Designing a minibinder against a Sulfobacillus UspA domain-containing protein

This site on a UspA domain-containing protein from Sulfobacillus mixes oily and aromatic side chains with polar and charged ones. A binder faces the problem of covering the nonpolar surface while compensating any polar groups it takes away from water.

Target sequence: MTLLLASDGSEGALKAARWIMEHFGPEHWQVTVASVSRTPTVMGSPTFATLPSYADTIEDAAVQEARQACEQTMTVLEGWHVDCTVLTGPSIADALIGYVRSHPVDAIVVGRRSHSLSRHLLGSISSELASHSPIPVWVIP

Starting binder, 79 residues: MSKTFEEVKKEVLEKAKERGFKESDFKNEADFVGFYLQIKQNPDLTKRFFRLMFSKGYSSPDEVEANTLVQWLNEVEAQ

Backbone model:
């Protein structure tokens, strides 16, 4: 059985990884750590043409940060069967929901105190996941 | 040395005027910081700035107050 752990590498996300270790067993469960590389919403103003090399640089930065978050989170789950995936999308919820529709996942786990949840809107990602996820969602305080 | 948002805005407006733009062409305060990075044409600086922004959980400069954006700019330029 598989848990999808959403992680941005923050302490809140790492706490969610530790919660999985406390409440699930590695004998029956594996973890896929998903770090979302955020699609830049507009890195150039509508006022100015955005240079393609500038946009590419920003996308590379986002992917590199997401990969680092994924790798950091995997080190917490030592002794587990753990895979890492970097997802892309216009929102964290869209990326996660898209993944679980195309991969065998039994539940989504997110840390409530991760940077992404704390900064953007308390409950908006959780609410979107609860409304649209075809599988259970665990929000870890 | 550390820049203020007003110093960044002044430098940006001087360069924008050379290209035929005026202050009303900027959508918001974050546009000035975005333009600043584009006119510097320094991919390493741009990458460091956006990696810092993403590491703090933001997906766009529009989500961040101008003084914070400039603080990050100062941090990455000092490296």

All structures and outcomes here are computed predictions, untested by experiment. Each variant makes three swaps in the incumbent, the best binder so far, so no outcome isolates a single swap. Swaps carry forward only when their variant becomes the incumbent.

What follows from F35V, S60Y and E63L? Binder F35, in helix 2, rests against target F48; in the binder's loop, S60 grazes target T41 and M43, and E63 has no steady partner.

Prediction: The variant is strongly disfavored by the calculation and cannot be placed reliably. Valine may be too small to replace the ring against target F48.

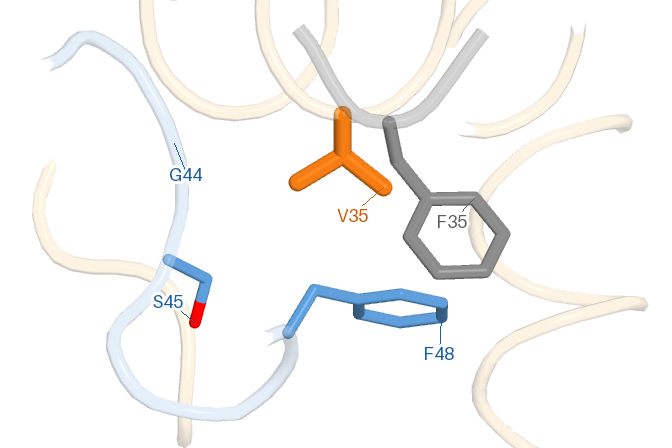
F35V near target G44, S45 and F48, with the old side chain gray, the new one orange and target residues blue. These views use one predicted model apiece and draw its polar contacts as dashes; the text follows the consensus of the predictions, so the two can differ.

How do K22E, F54Y and K56R fare? Binder K22 makes no lasting contact, while in helix 3, F54 lies against target I58, A61, A62 and E65, and K56 has a backbone hydrogen bond with target R119.

Prediction: The variant underperforms in silico. Its placement is uncertain, though the added hydroxyl may suit that largely nonpolar patch poorly.

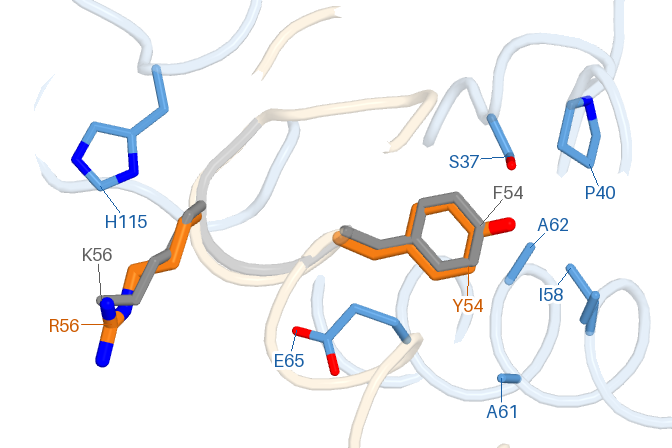
F54Y and K56R, with target I58, A61, A62, E65 and H115.

What about P43E, K47L and S59A? In helix 3, binder P43 brushes target T57 and K47 meets target A61; loop residue S59 touches target R38.

Prediction: The modelled interaction gets stronger, making this the incumbent. Leucine spans target T57, D60, A61 and Q64, glutamate meets target T57, and alanine keeps target R38. Broader coverage of the target helix plausibly outweighs the glutamate's repulsion from target D60.

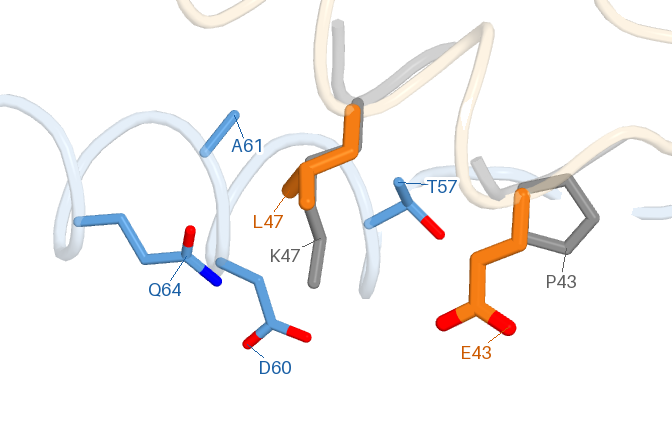
K47L and P43E, with target T57, D60, A61 and Q64.

What do F21H, R51K and G57N do? Binder loop residue F21 touches target T47 and F48, and G57 has a backbone hydrogen bond with target H120. Binder R51, in helix 3, contacts target A61 and Q64, salt-bridges E65 and hydrogen-bonds Q68.

Prediction: They are expected to reduce affinity sharply. No dependable arrangement emerges, leaving the cause unclear.

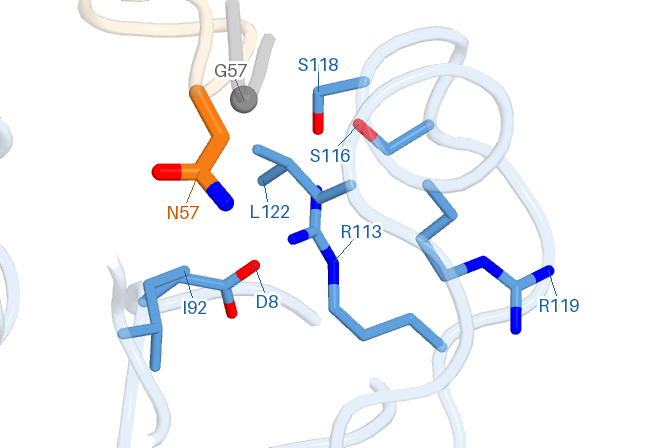
G57N, with target D8, R113, S116 and R119.

How do G34V, L47H and R51Y compare? Binder G34, in helix 2, has a backbone hydrogen bond with target Y54, while L47 and R51 cover the target helix from T57 to Q68.

Prediction: This variant outperforms the incumbent in silico and replaces it. Valine meets target M43, histidine hydrogen-bonds target D60 and Q64, and tyrosine lies along target Q64 and E65. These gains may repay the lost salt bridge and reduced contact with target Y54.

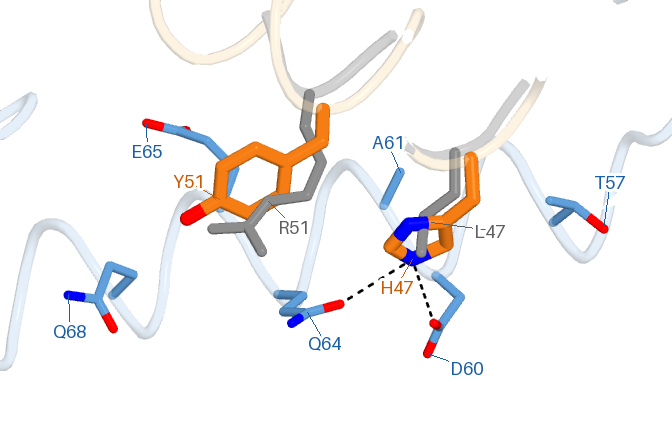
L47H and R51Y, with target D60, Q64 and E65.

What happens with D31M, G57E and Y58L? Binder D31, in helix 2, skims target S45 and F48; loop residue G57 skims target H115 and R119; binder Y58 lacks a steady partner.

Prediction: The modelled interaction gets much weaker. Methionine reaches target P46, T47 and T50, but the binder shifts and its F21 and D25 leave target F48. The new glutamate approaches target D8, probably causing repulsion.

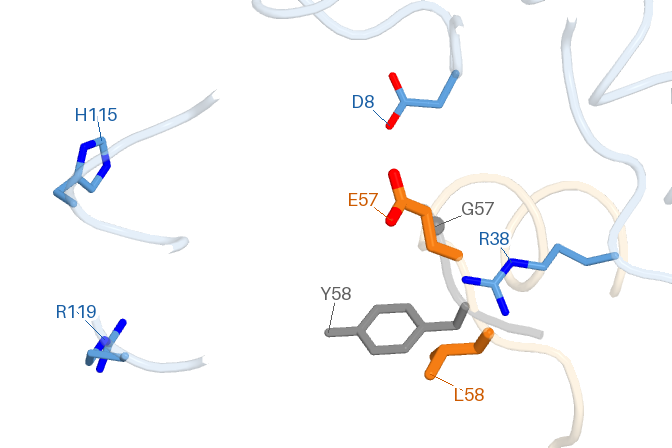
G57E and Y58L, with target D8, R38, H115 and R119.

What if G57E instead accompanies R19Y and F54Y? Binder R19, in helix 1, grazes target L51, and F54 still covers the patch around target I58.

Prediction: The calculation strongly disfavors the combination. Binder Y19 reaches target F48 and L51, and the other tyrosine keeps phenylalanine's partners. Glutamate again sits near target D8, so like charges are a suspect, as is the cost of burying a hydroxyl.

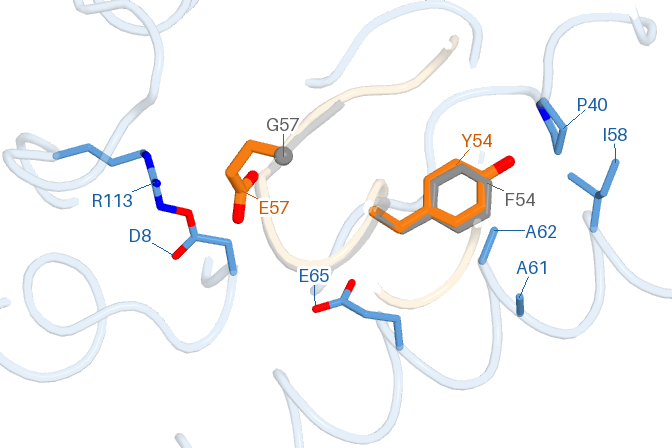
F54Y and G57E, with target D8, I58, A62 and E65.

Where do L37P, S55K and K56V lead? Binder L37 lightly touches target Y54. Binder S55 contacts target E65 and has a backbone hydrogen bond with target H115, which binder K56 brushes.

Prediction: The variant underperforms badly in silico, with no reliable placement. Proline may disrupt helix 2, since it cannot donate a backbone hydrogen bond.

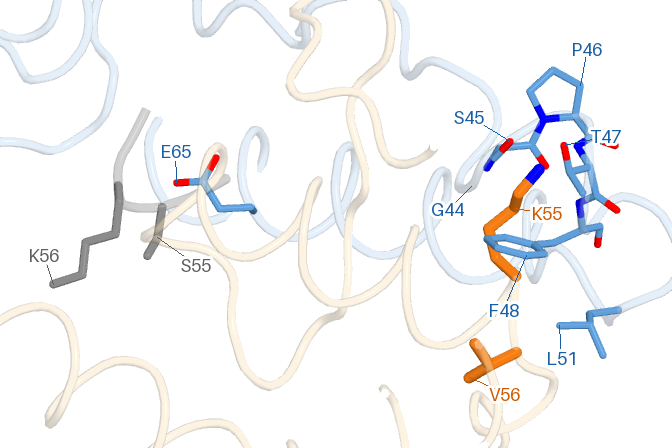
S55K and K56V laid onto the earlier design's pose, with target F48, L51 and E65.

What comes of F21N, Q38I and T46I? Binder F21 touches target T47 and F48. In helix 2, Q38 contacts target M43 and L51 and hydrogen-bonds the P52 backbone; in helix 3, binder T46 meets target Y54.

Prediction: The swaps are expected to enhance affinity and join the incumbent. Binder I38 contacts target M43, L51 and Y54, and I46 also meets that tyrosine, suggesting that oily side chains suit this nonpolar loop. Asparagine retains target T47, while binder R19 gains a hydrogen bond to target T50.

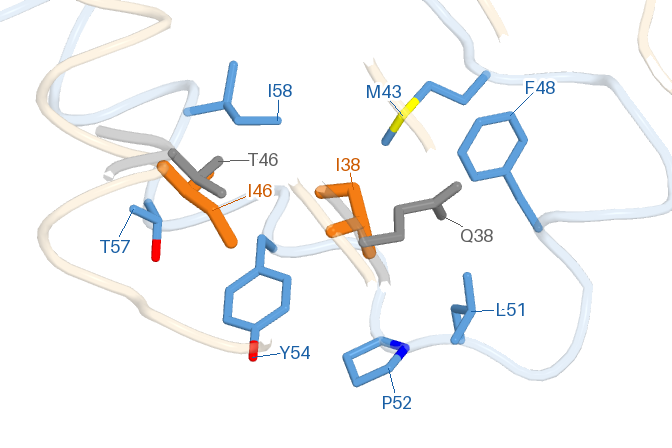
Q38I and T46I, with target M43, L51, P52 and Y54.

How do F35L, I38V and S55T perform? Binder F35 covers target T47, F48 and L51, I38 sits against the nonpolar loop, and S55 meets target E65.

Prediction: A large reduction in affinity is expected. The binder shifts, leucine only grazes target T50, and valine loses target M43, while threonine keeps target E65. The smaller side chains probably underfill the interface.

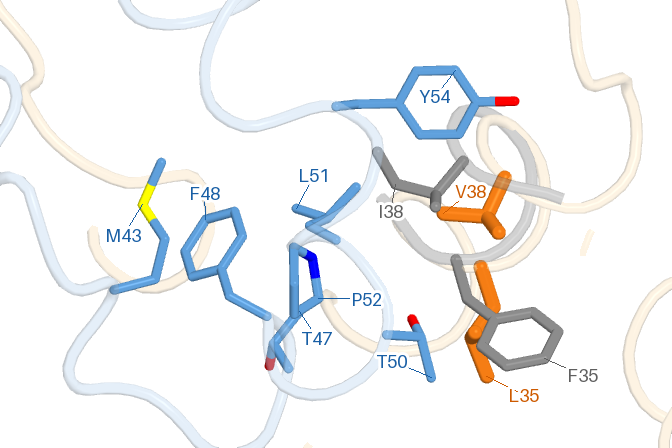
I38V and F35L, with target M43, F48, T50, L51 and Y54.

What is the effect of D25Q, Q41L and Y51K? In the binder's loops, D25 skims target S45 through T47 and Q41 skims target Y54; binder Y51 lies along target Q64 and E65.

Prediction: The modelled interaction weakens greatly. Yet lysine salt-bridges target E65 and hydrogen-bonds Q68, glutamine meets target P46, and leucine meets target P52. Charge pairing may be a poor substitute for tyrosine's broad face.

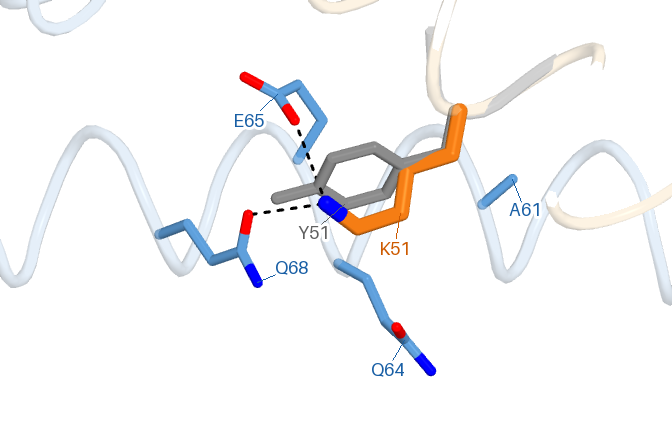
Y51K, with target A61, Q64, E65 and Q68.

And D25Q with K27Y and K56F? Binder D25 makes only glancing contact, loop residue K27 has a backbone hydrogen bond with target S45, and K56 brushes target H115.

Prediction: This set is disfavored by the calculation. Tyrosine covers target G44 through P46, glutamine touches target T47 and forms a backbone hydrogen bond with S45, and phenylalanine adds little. Losing binder D31's hydrogen bond to target S45 may help offset the gains.

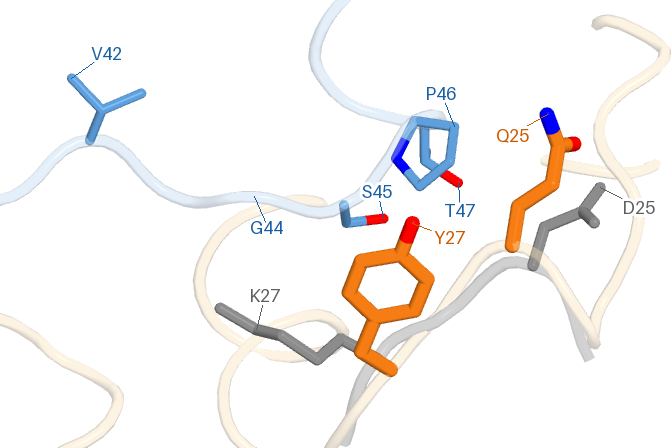
D25Q and K27Y, with target G44, S45, P46 and T47.

What if I38Q, H47K and Y51R restore starting residues? Binder I38 meets target M43, L51 and Y54; H47 touches target T57 and A61 and hydrogen-bonds D60; Y51 flanks target Q64 and E65.

Prediction: In silico, the variant underperforms by a wide margin. Arginine regains its salt bridge and glutamine its bond to target P52, but glutamine misses target Y54 and lysine keeps only target T57. Close fit apparently matters more than added positive charge.

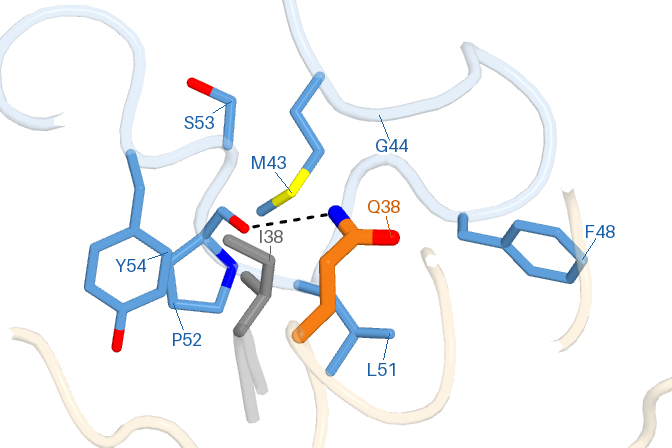
I38Q, with target M43, L51, P52 and Y54.

How do D25N, F26M and E43K turn out? Binder D25 skims target S45 through T47, neighboring F26 touches target T47, and E43 hydrogen-bonds target T57.

Prediction: The modelled interaction gets weaker. Asparagine meets target P46, methionine finds no steady partner, and lysine trades the hydrogen bond for contact with target Y54. Reduced coverage of target L51 may also contribute.

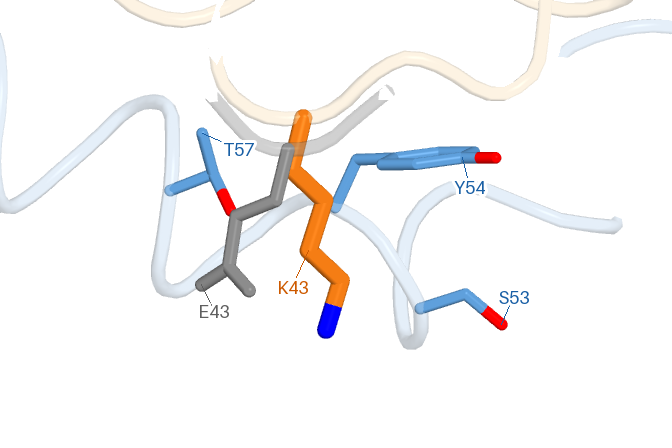
E43K, with target S53, Y54 and T57.

What results from R19A, K27M and G57H? Binder R19 hydrogen-bonds target T50 and touches L51, K27 has its backbone bond with target S45, and G57 grazes target R38 and H115.

Prediction: The swaps are expected to reduce affinity. Histidine reaches target D8 and H115 and methionine meets target P46, but alanine loses contact. The forfeited hydrogen bonds may outweigh the additions.

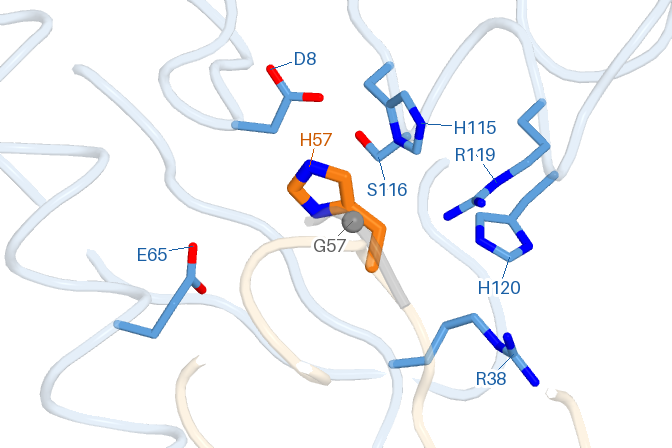
G57H, with target D8, R38 and H115.

What do F50L, F54L and A59W bring? Both binder phenylalanines, in helix 3, press against target I58, and loop residue A59 touches target R38.

Prediction: The variant is heavily disfavored by the calculation, and its position is unresolved. Leucines may leave gaps where the rings sit, or tryptophan may crowd the loop.

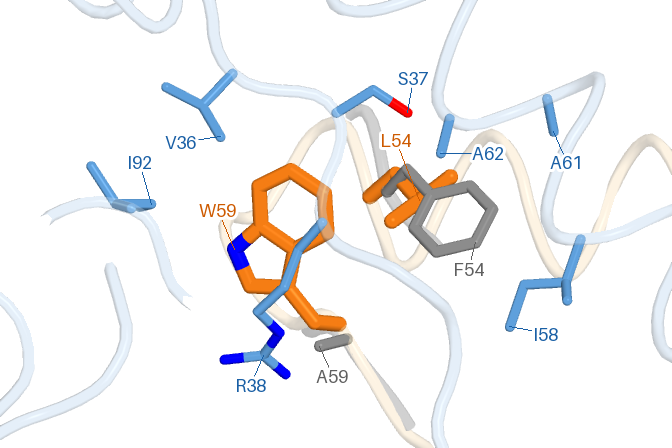
F54L and A59W, with target R38, I58, A61 and A62.

How about F26Q, N42E and Y51F? Binder F26 touches target T47, loop residue N42 brushes target Y54, and Y51 lies along target Q64 and E65.

Prediction: The modelled interaction becomes far weaker. Phenylalanine and glutamate keep their predecessors' partners, but glutamine loses target T47, and the binder shifts, detaching its R19. Removing the loop's ring may be responsible, though the missing tyrosine hydroxyl cannot be excluded.

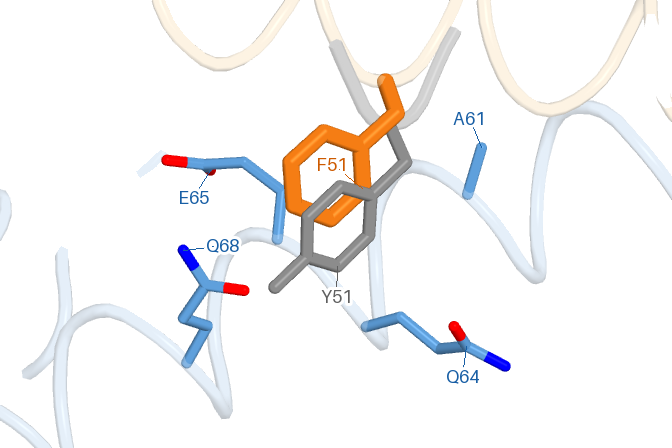
Y51F, with target A61, Q64, E65 and Q68.

What happens with E43P, F54L and S55E? Along helix 3, binder E43 hydrogen-bonds target T57, F54 covers the patch around target I58, and S55 touches target E65.

Prediction: Affinity is expected to fall steeply. Without a trustworthy placement the reasons are tentative: leucine may underfill the patch, and glutamate may repel target E65.

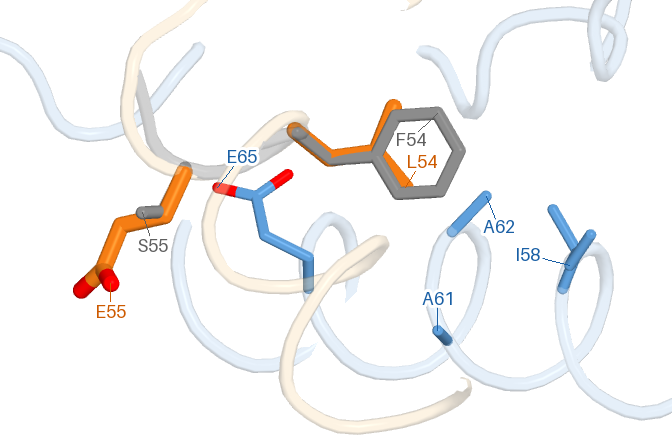
F54L and S55E laid onto the earlier design's pose, with target I58, A61, A62 and E65.

The best design overall carries F21N, G34V, Q38I, P43E, T46I, K47H, R51Y and S59A. It far outperforms the start in silico, with a confidently predicted interface.

Final sequence: MSKTFEEVKKEVLEKAKERGNKESDFKNEADFVVFYLIIKQNEDLIHRFFYLMFSKGYASPDEVEANTLVQWLNEVEAQ

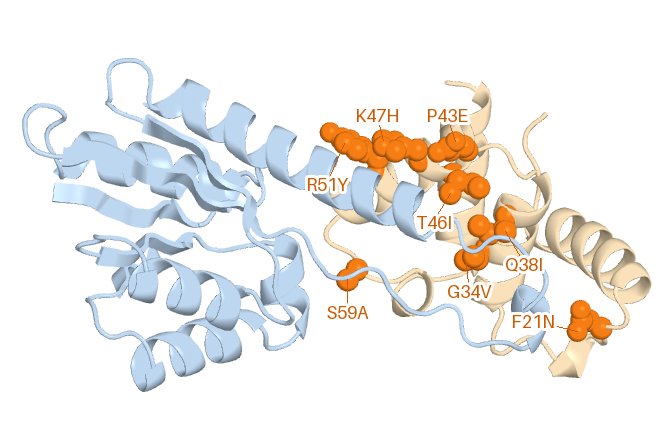
The whole final complex, with the target pale blue, the binder pale orange and side chains that differ from the start as orange spheres.

The predictions favor a binder with a well-filled nonpolar center. Binder V34, F35, I38, I39 and I46 together cover target M43, F48, L51 and Y54, while the rings of binder F50 and F54 meet target I58. Along the acidic part of the target helix, they favor polar rings: histidine at binder position 47, hydrogen-bonding target D60, and tyrosine at 51, against target Q64 and E65. Around this center, binder R19, D31 and E43 hydrogen-bond target T50, S45 and T57 respectively, and binder F26 rests on target T47.

Although the swaps are only judged in groups, the predictions argue against shrinking binder positions 35, 38, 50 and 54, adding a hydroxyl at 54, or removing the ring at 26. They also discourage proline within helix 2, glutamate at binder position 57 near target D8, and trading binder Y51 for a salt bridge.